# Tuning an antibody Fv against the universal stress protein UspA

The target, UspA from Halobacteriaceae: MRKILVPVDGSEQADAALAYAIERFSDAEITALHVVDLPQGYFAATAGDPEEIPSVEHHKEEARELLEAVEAEAEQFGGGVETDIATGDPADEILEYASAHDFDEIVIGSRGISGVGRIVFGSVAEKVVRRAEIPVVVVH

The starting Fv: VH: DVQLQESGPSLVKPSQTLSLTCSVTGDSISGKLWSWIRKFPGNRLEYMGYVIDSGYTYYNPSLKSRISITRDTSKNQYYLDLNSVTTEDTATYYCANNGFDYWGQGTLVTVSA VL: DIVLTQSPATLSVTPGNSVSLSCRASQSVLKFVHWYQQKSHESPRLLIKAASESVSGIPSRFSGSGSGTDFTLSINSVETEDFGMYFCQQLYQRPNTFGGGTKLEIK

The two are predicted to dock like this:
């Protein structure tokens, strides 16, 4: 069974990427992954464990709510989707998650939430395309 | 089998808040997505928004400053509040489940002075 | 918002004949279109999901096809109980939107 990784962040482009994956890979195992970004510098001041930083825990709660909506909306399409959260740099975590769980392909939106002004290609998608060792589908 | 039923006033005055209840039987609303849809005179349908058990909501941008969708899992009910209504909000209001295979019977709400 | 244009606005048919109803999206919605029937004084009834997937309890004379921007609901051998309004809905992009409807009436 093919394993397809779809990074999500609540943007229209991420939603389009998920819809594309559901249609294109209807017999695959699809995982929607949200990466909670780490606050630089704050991490060094508080603890050795980045997941215990208070701002990270708040964003993880928001991520759980986002992913609950992603699961429910996928059911409207007739698709089942697994969800997960990671913490760290978005591009690094997407690539590491894909490798660690033996994903076959990454389907990613051309632009993220912070991609205003770069309509065609966001910084996370660019880094993933350049660094991935598996096929990457970019959806816009 | 899942059954949904809308309830609330059939007449609301302009500038007031339209408040409706959807009662669900045959299934729990916990962990599920529940929608409101309305049908205007002239057969135009509009998706209004949804609520999930966690309290997460999505609202159609055309309504986002005026709409609130809430739930009470202990009563197996969810609710629609539409603020500052005008005669253009006259419509039949429906609640529906995530798959859109179960709809309430609909309730006509008229906004008139 | 994605606009769904249904045509024709009204379709008159003699029972026993077959018909096709069109739904055209302003941009690709892949396969994510549902079809509904709504008879007078009733709630919408889901007929077809995801462009072509059958729905339990719906007569086999109803079928759907299409992807991208052009979608078709086909009714083979229309029965008198089939007249009413028919709507398409796209679920590809928020907000979900509906077509303006096709009225199916007896000729």

Numbering is sequential along each chain. Antibody residues carry a VH or VL label, and unlabelled residues belong to the target.

The starting Fv sits across two helical stretches, A16 to E23 and E65 to Q76, and reaches the loop residue F77. This surface mixes small alanines and a few larger hydrophobic residues with many glutamates. VH covers the second stretch, while VL spans the first and extends to E73, Q76 and F77. Every structure and binding outcome here is computed, and none is measured.

## 1. VH S54T + VL F32N + VL N96S

This mutant brings a large loss in predicted affinity. In the starting design, VH S54 hydrogen-bonds to E68, VL F32 packs against A19, I22, E23 and F77, and VL N96 only grazes Q76. Replacing the well-packed ring with a small amide is a plausible cause, but the mutant has no reliable pose and the three effects cannot be separated.

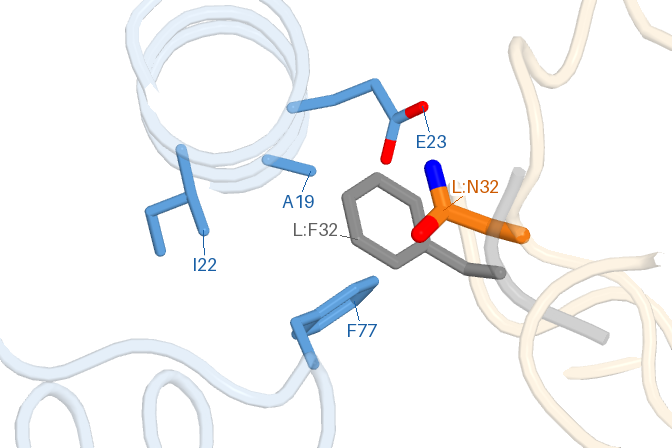
VL F32N beside A19, I22, E23 and F77, with the old side chain gray, the new one orange and target residues blue. Here and below, any dashes link polar atoms that lie close in one sampled model; some don't hold up in repeat predictions, and the text doesn't count them.

## 2. VL K31L

Predicted engagement with the target fades sharply. VL K31 lies against E23, while the leucine mutant finds no dependable placement. No salt bridge is modelled for the lysine, but its positive charge probably suits this acidic neighbor better than a hydrocarbon does.

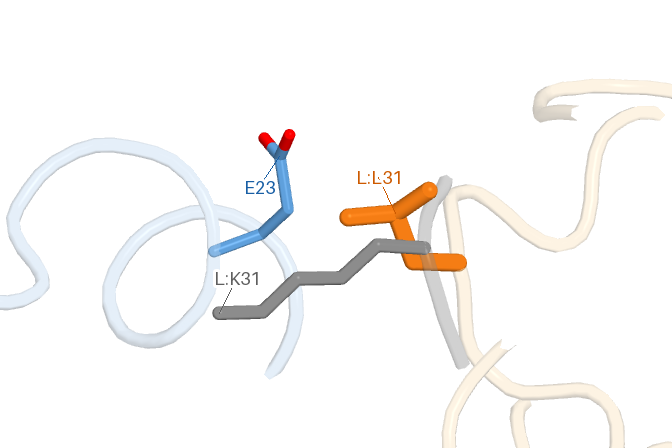
VL K31L beside E23.

## 3. VH Y56N

The mutant is predicted to be a much improved binder and becomes the running best. The tyrosine, in CDR-H2, packs on E65 and A69. Asparagine gives up A69, stays against E65 and adds a hydrogen bond to that residue's backbone. A compact amide seems to serve this polar edge better than a bulky ring.

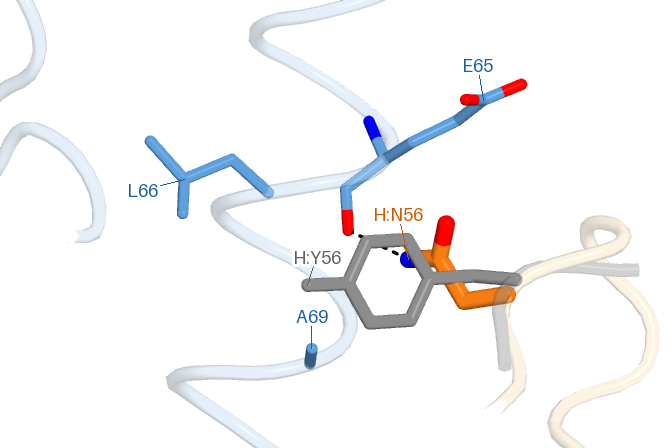
VH Y56N with E65, L66 and A69.

## 4. VH I52L + VL L30I + VL Y92W

Modelled binding drops steeply. In the running best, VH I52 rests on E68 and A69, VL L30 on A19 and E23, and VL Y92 on A19. The mutations look conservative, yet no convincing complex emerges. Altered branching or a larger ring may fit poorly against a helix, though none is tested alone.

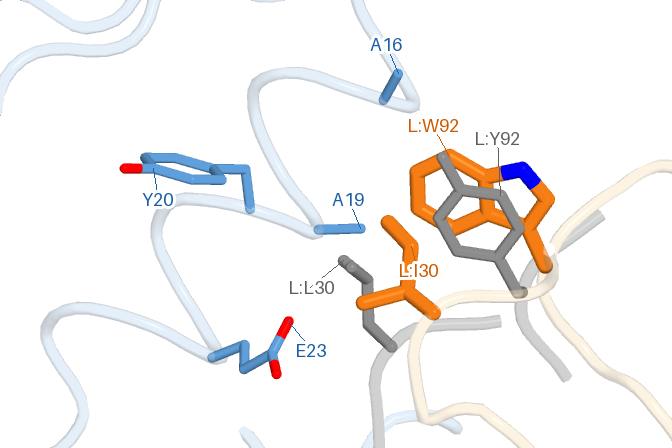
VL Y92W and VL L30I near A16, A19, Y20 and E23.

## 5. VH G31N + VH L33F + VL L30V

This combination is expected to bind far more loosely, and its position on the target is uncertain. VH G31 has no steady contact to lose, but VH L33 sits on A72. Phenylalanine might crowd that spot, while valine at VL 30 shortens the reach toward A19 and E23.

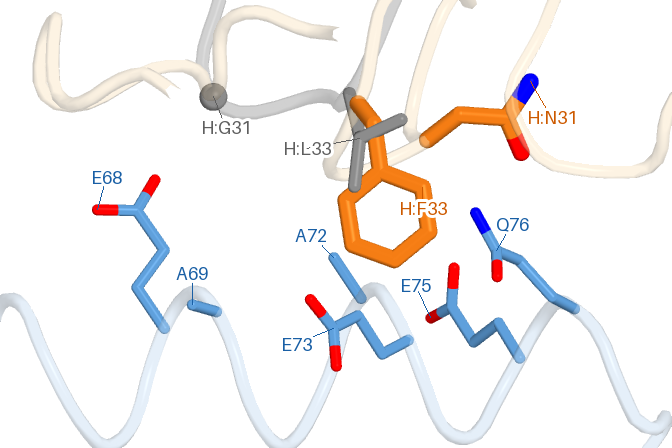
VH L33F and VH G31N, laid onto the earlier design's pose, near E68, A69, A72 and E73.

## 6. VH S54Y + VH F100S + VL L30Y

The modelled complex is much less tight than the running best. VH S54 loses the short side chain that bonds to E68, VH F100 loses the ring that covers Q76, and VL L30 grows larger beside A19 and E23. Without a trustworthy pose, the blame cannot be assigned.

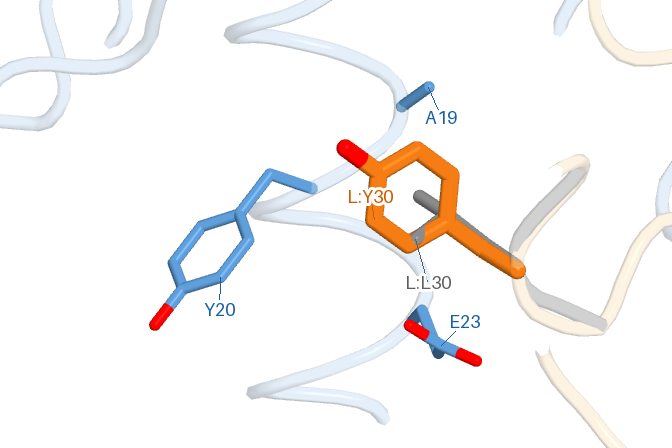
VL L30Y, laid onto the earlier design's pose, near A19, Y20 and E23.

## 7. VL Q93F

Predicted affinity falls a long way. VL Q93, in CDR-L3, only brushes E12, and the phenylalanine mutant has no settled pose. So slight a contact does not explain the loss.

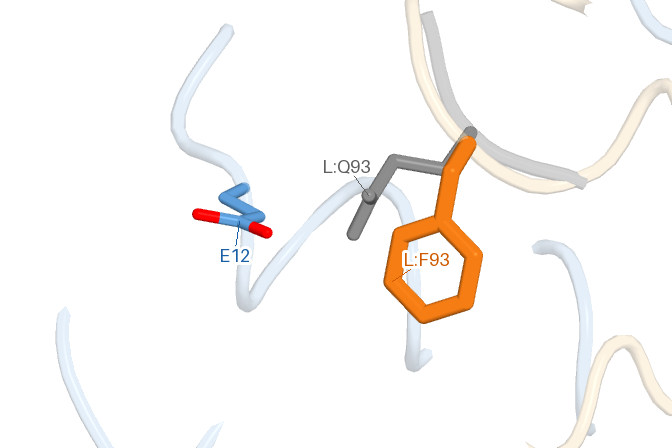
VL Q93F, laid onto the earlier design's pose, near E12.

## 8. VL L30F + VL Y92L + VL Q93F

Engagement likely intensifies in the model, making this the running best. VL F30 adds A16 and Y20 to the leucine's contacts with A19 and E23. VL L92 keeps A19 and gains D15, VL F93 packs on E12, and the framework residue VL S67 now hydrogen-bonds to E23.

VL Q93F is costly alone but accepted here, so its effect depends on its companions. Perhaps a smaller residue at VL 92 lets the loop accommodate the new ring.

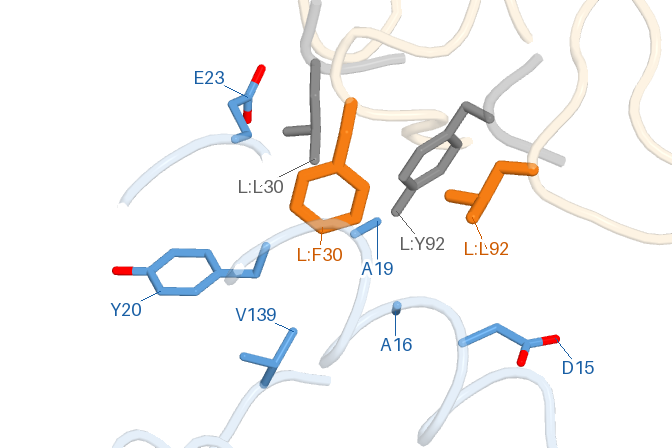
VL L30F and VL Y92L with D15, A16, A19, Y20 and E23.

## 9. VH Y50M + VL L91E + VL R94H

The mutant behaves in the prediction as a badly compromised binder, with no credible pose. E73 normally takes a hydrogen bond from VH Y50 and a salt bridge from VL R94. Methionine lacks the hydroxyl, and histidine is shorter and mostly uncharged. Meanwhile, glutamate replaces the leucine touching F77. Any of these could be damaging.

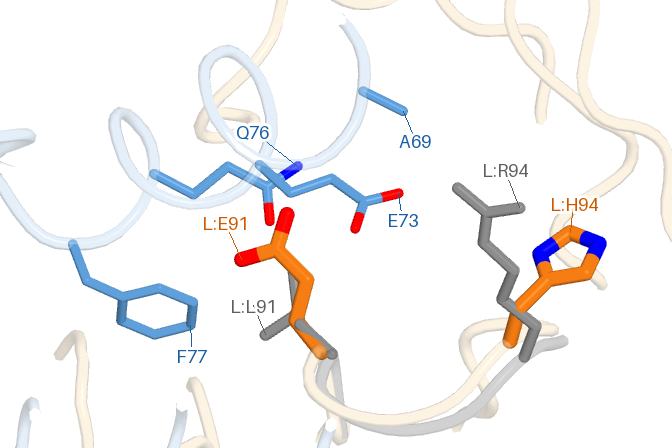
VL L91E and VL R94H, laid onto the earlier design's pose, near E73, Q76 and F77.

## 10. VL L92F

Computed binding drops markedly. Phenylalanine keeps D15 and A19 and adds A16, while VH I52 picks up A69 and VL L91 picks up Q76. However, VL F93 leaves E12, and VH N56 loses its packing on E65 and a hydrogen bond to E68. The ring may shift the whole Fv, so that a local gain costs contacts far away.

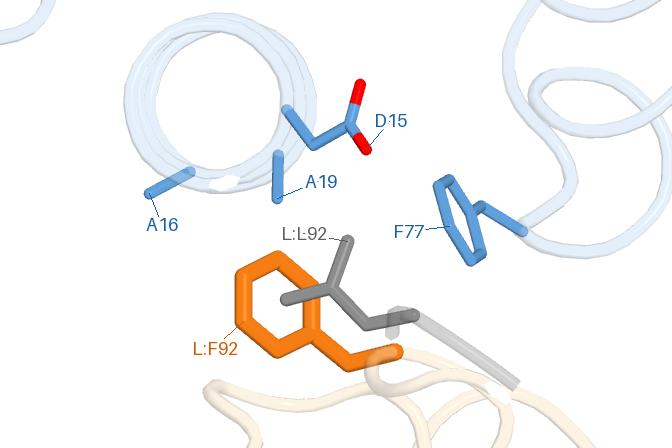
VL L92F with D15, A16, A19 and F77.

## 11. VH N98D + VL L91E + VL R94T

These mutations are predicted to loosen binding greatly, leaving the pose unresolved. VH N98 hydrogen-bonds to Q76 and the backbone of A72, and aspartate's side chain cannot donate such bonds. The F77 contact of VL L91 and the E73 salt bridge of VL R94 are also at stake. Adding two acids and removing a base probably suits this acidic surface poorly.

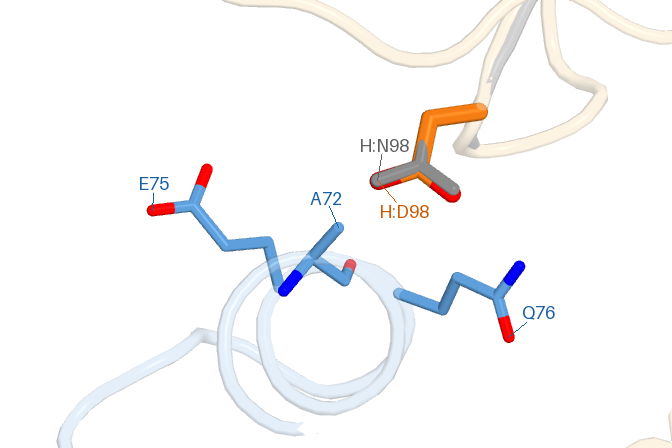
VH N98D, laid onto the earlier design's pose, near A72, E75 and Q76.

## 12. VH L33N

The complex is expected to be far weaker than the running best. Leucine packs on A72, whereas the asparagine mutant cannot be placed with confidence. An alanine's methyl group offers an amide no hydrogen bond, which suggests that this position needs a nonpolar side chain.

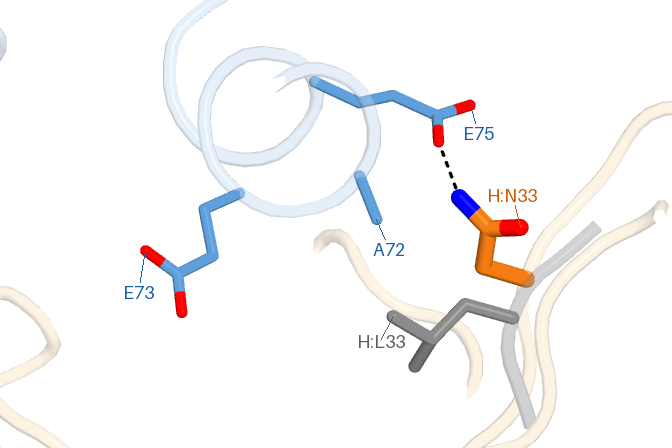
VH L33N near A72, E73 and E75.

## 13. VL F30L

Restoring the original leucine causes a large predicted loss. It holds A19 and Y20 but releases A16 and E23. Although VH Y50 gains packing on E73, VL F32 leaves I22 and VH N56 again loses E65 and E68. In this background the broad ring matters, apparently helping to seat both chains.

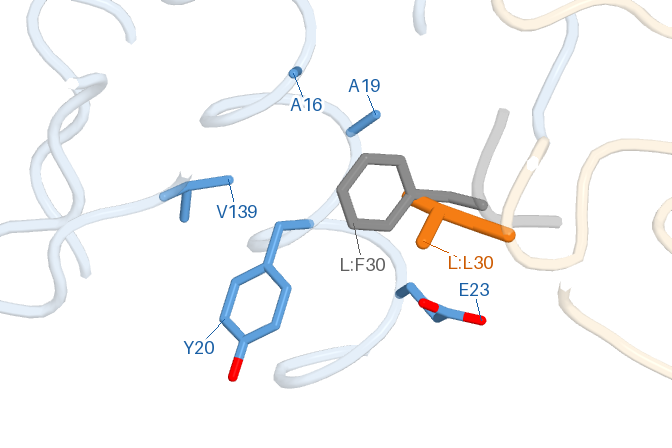
VL F30L with A16, A19, Y20 and E23.

## 14. VH L33M + VH F100Y + VL P95S

Predicted engagement strengthens, and all three mutations are kept. VH M33 preserves the nonpolar contact with A72, and VH Y100 packs on Q76, which the phenylalanine by now only skims. VL 95 has no steady contact before or after, though removing proline may relax CDR-L3.

Nearby, VL F93 gains D15 and L18, and VH Y50 packs on E73. In exchange, VH N98 loses hydrogen bonds to A72 and Q76, and VL L92 leaves A19. No single mutation can be credited.

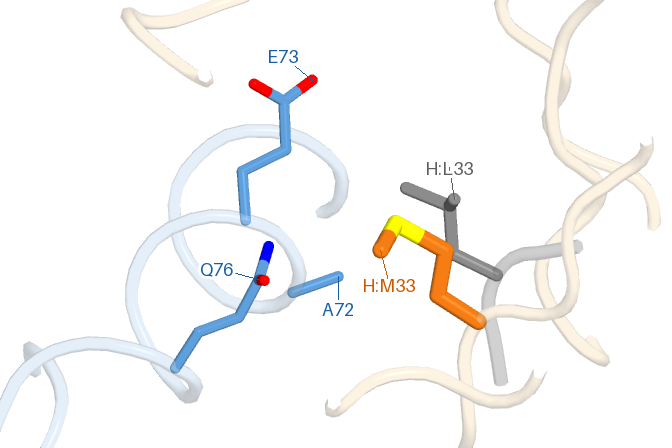
VH L33M with A72, E73 and Q76.

## The resulting design

Mutant 14 is the best overall: VH: DVQLQESGPSLVKPSQTLSLTCSVTGDSISGKMWSWIRKFPGNRLEYMGYVIDSGNTYYNPSLKSRISITRDTSKNQYYLDLNSVTTEDTATYYCANNGYDYWGQGTLVTVSA VL: DIVLTQSPATLSVTPGNSVSLSCRASQSVFKFVHWYQQKSHESPRLLIKAASESVSGIPSRFSGSGSGTDFTLSINSVETEDFGMYFCQQLLFRSNTFGGGTKLEIK

It carries VH L33M + Y56N + F100Y and VL L30F + Y92L + Q93F + P95S. Its interface is confidently modelled, and it is predicted to bind far better than the start.

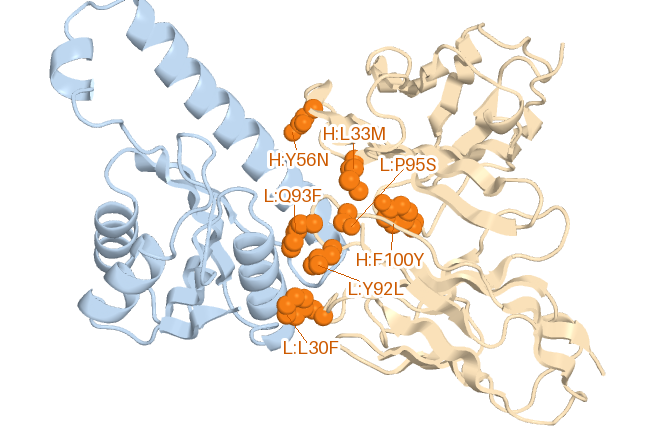
The final complex, with the target pale blue, the binder pale orange and side chains that differ from the start as orange spheres.

## What the predictions favor for UspA

The predictions favor phenylalanines on the hydrophobic patches. VL F30 covers A16, A19 and Y20, VL F32 meets A19, I22 and F77, and VL F93 lies between the helices against L18, A19, I22, V70 and A74. Leucine beats phenylalanine at VL 92, leucine or methionine suits VH 33 over A72, and an aromatic ring at VH 100 covers Q76.

The acidic residues call for hydrogen-bond donors and positive charge: VH N56 and VH S54 around E65 and E68, VH Y50 at E73, VL K31 and VL S67 at E23, and VL R94, which ends up salt-bridged to D15.

Avoid leucine at VL 31, asparagine at VH 33, and VL Q93F without its companion mutations. New acidic residues also look unpromising, although they are tested only in combinations.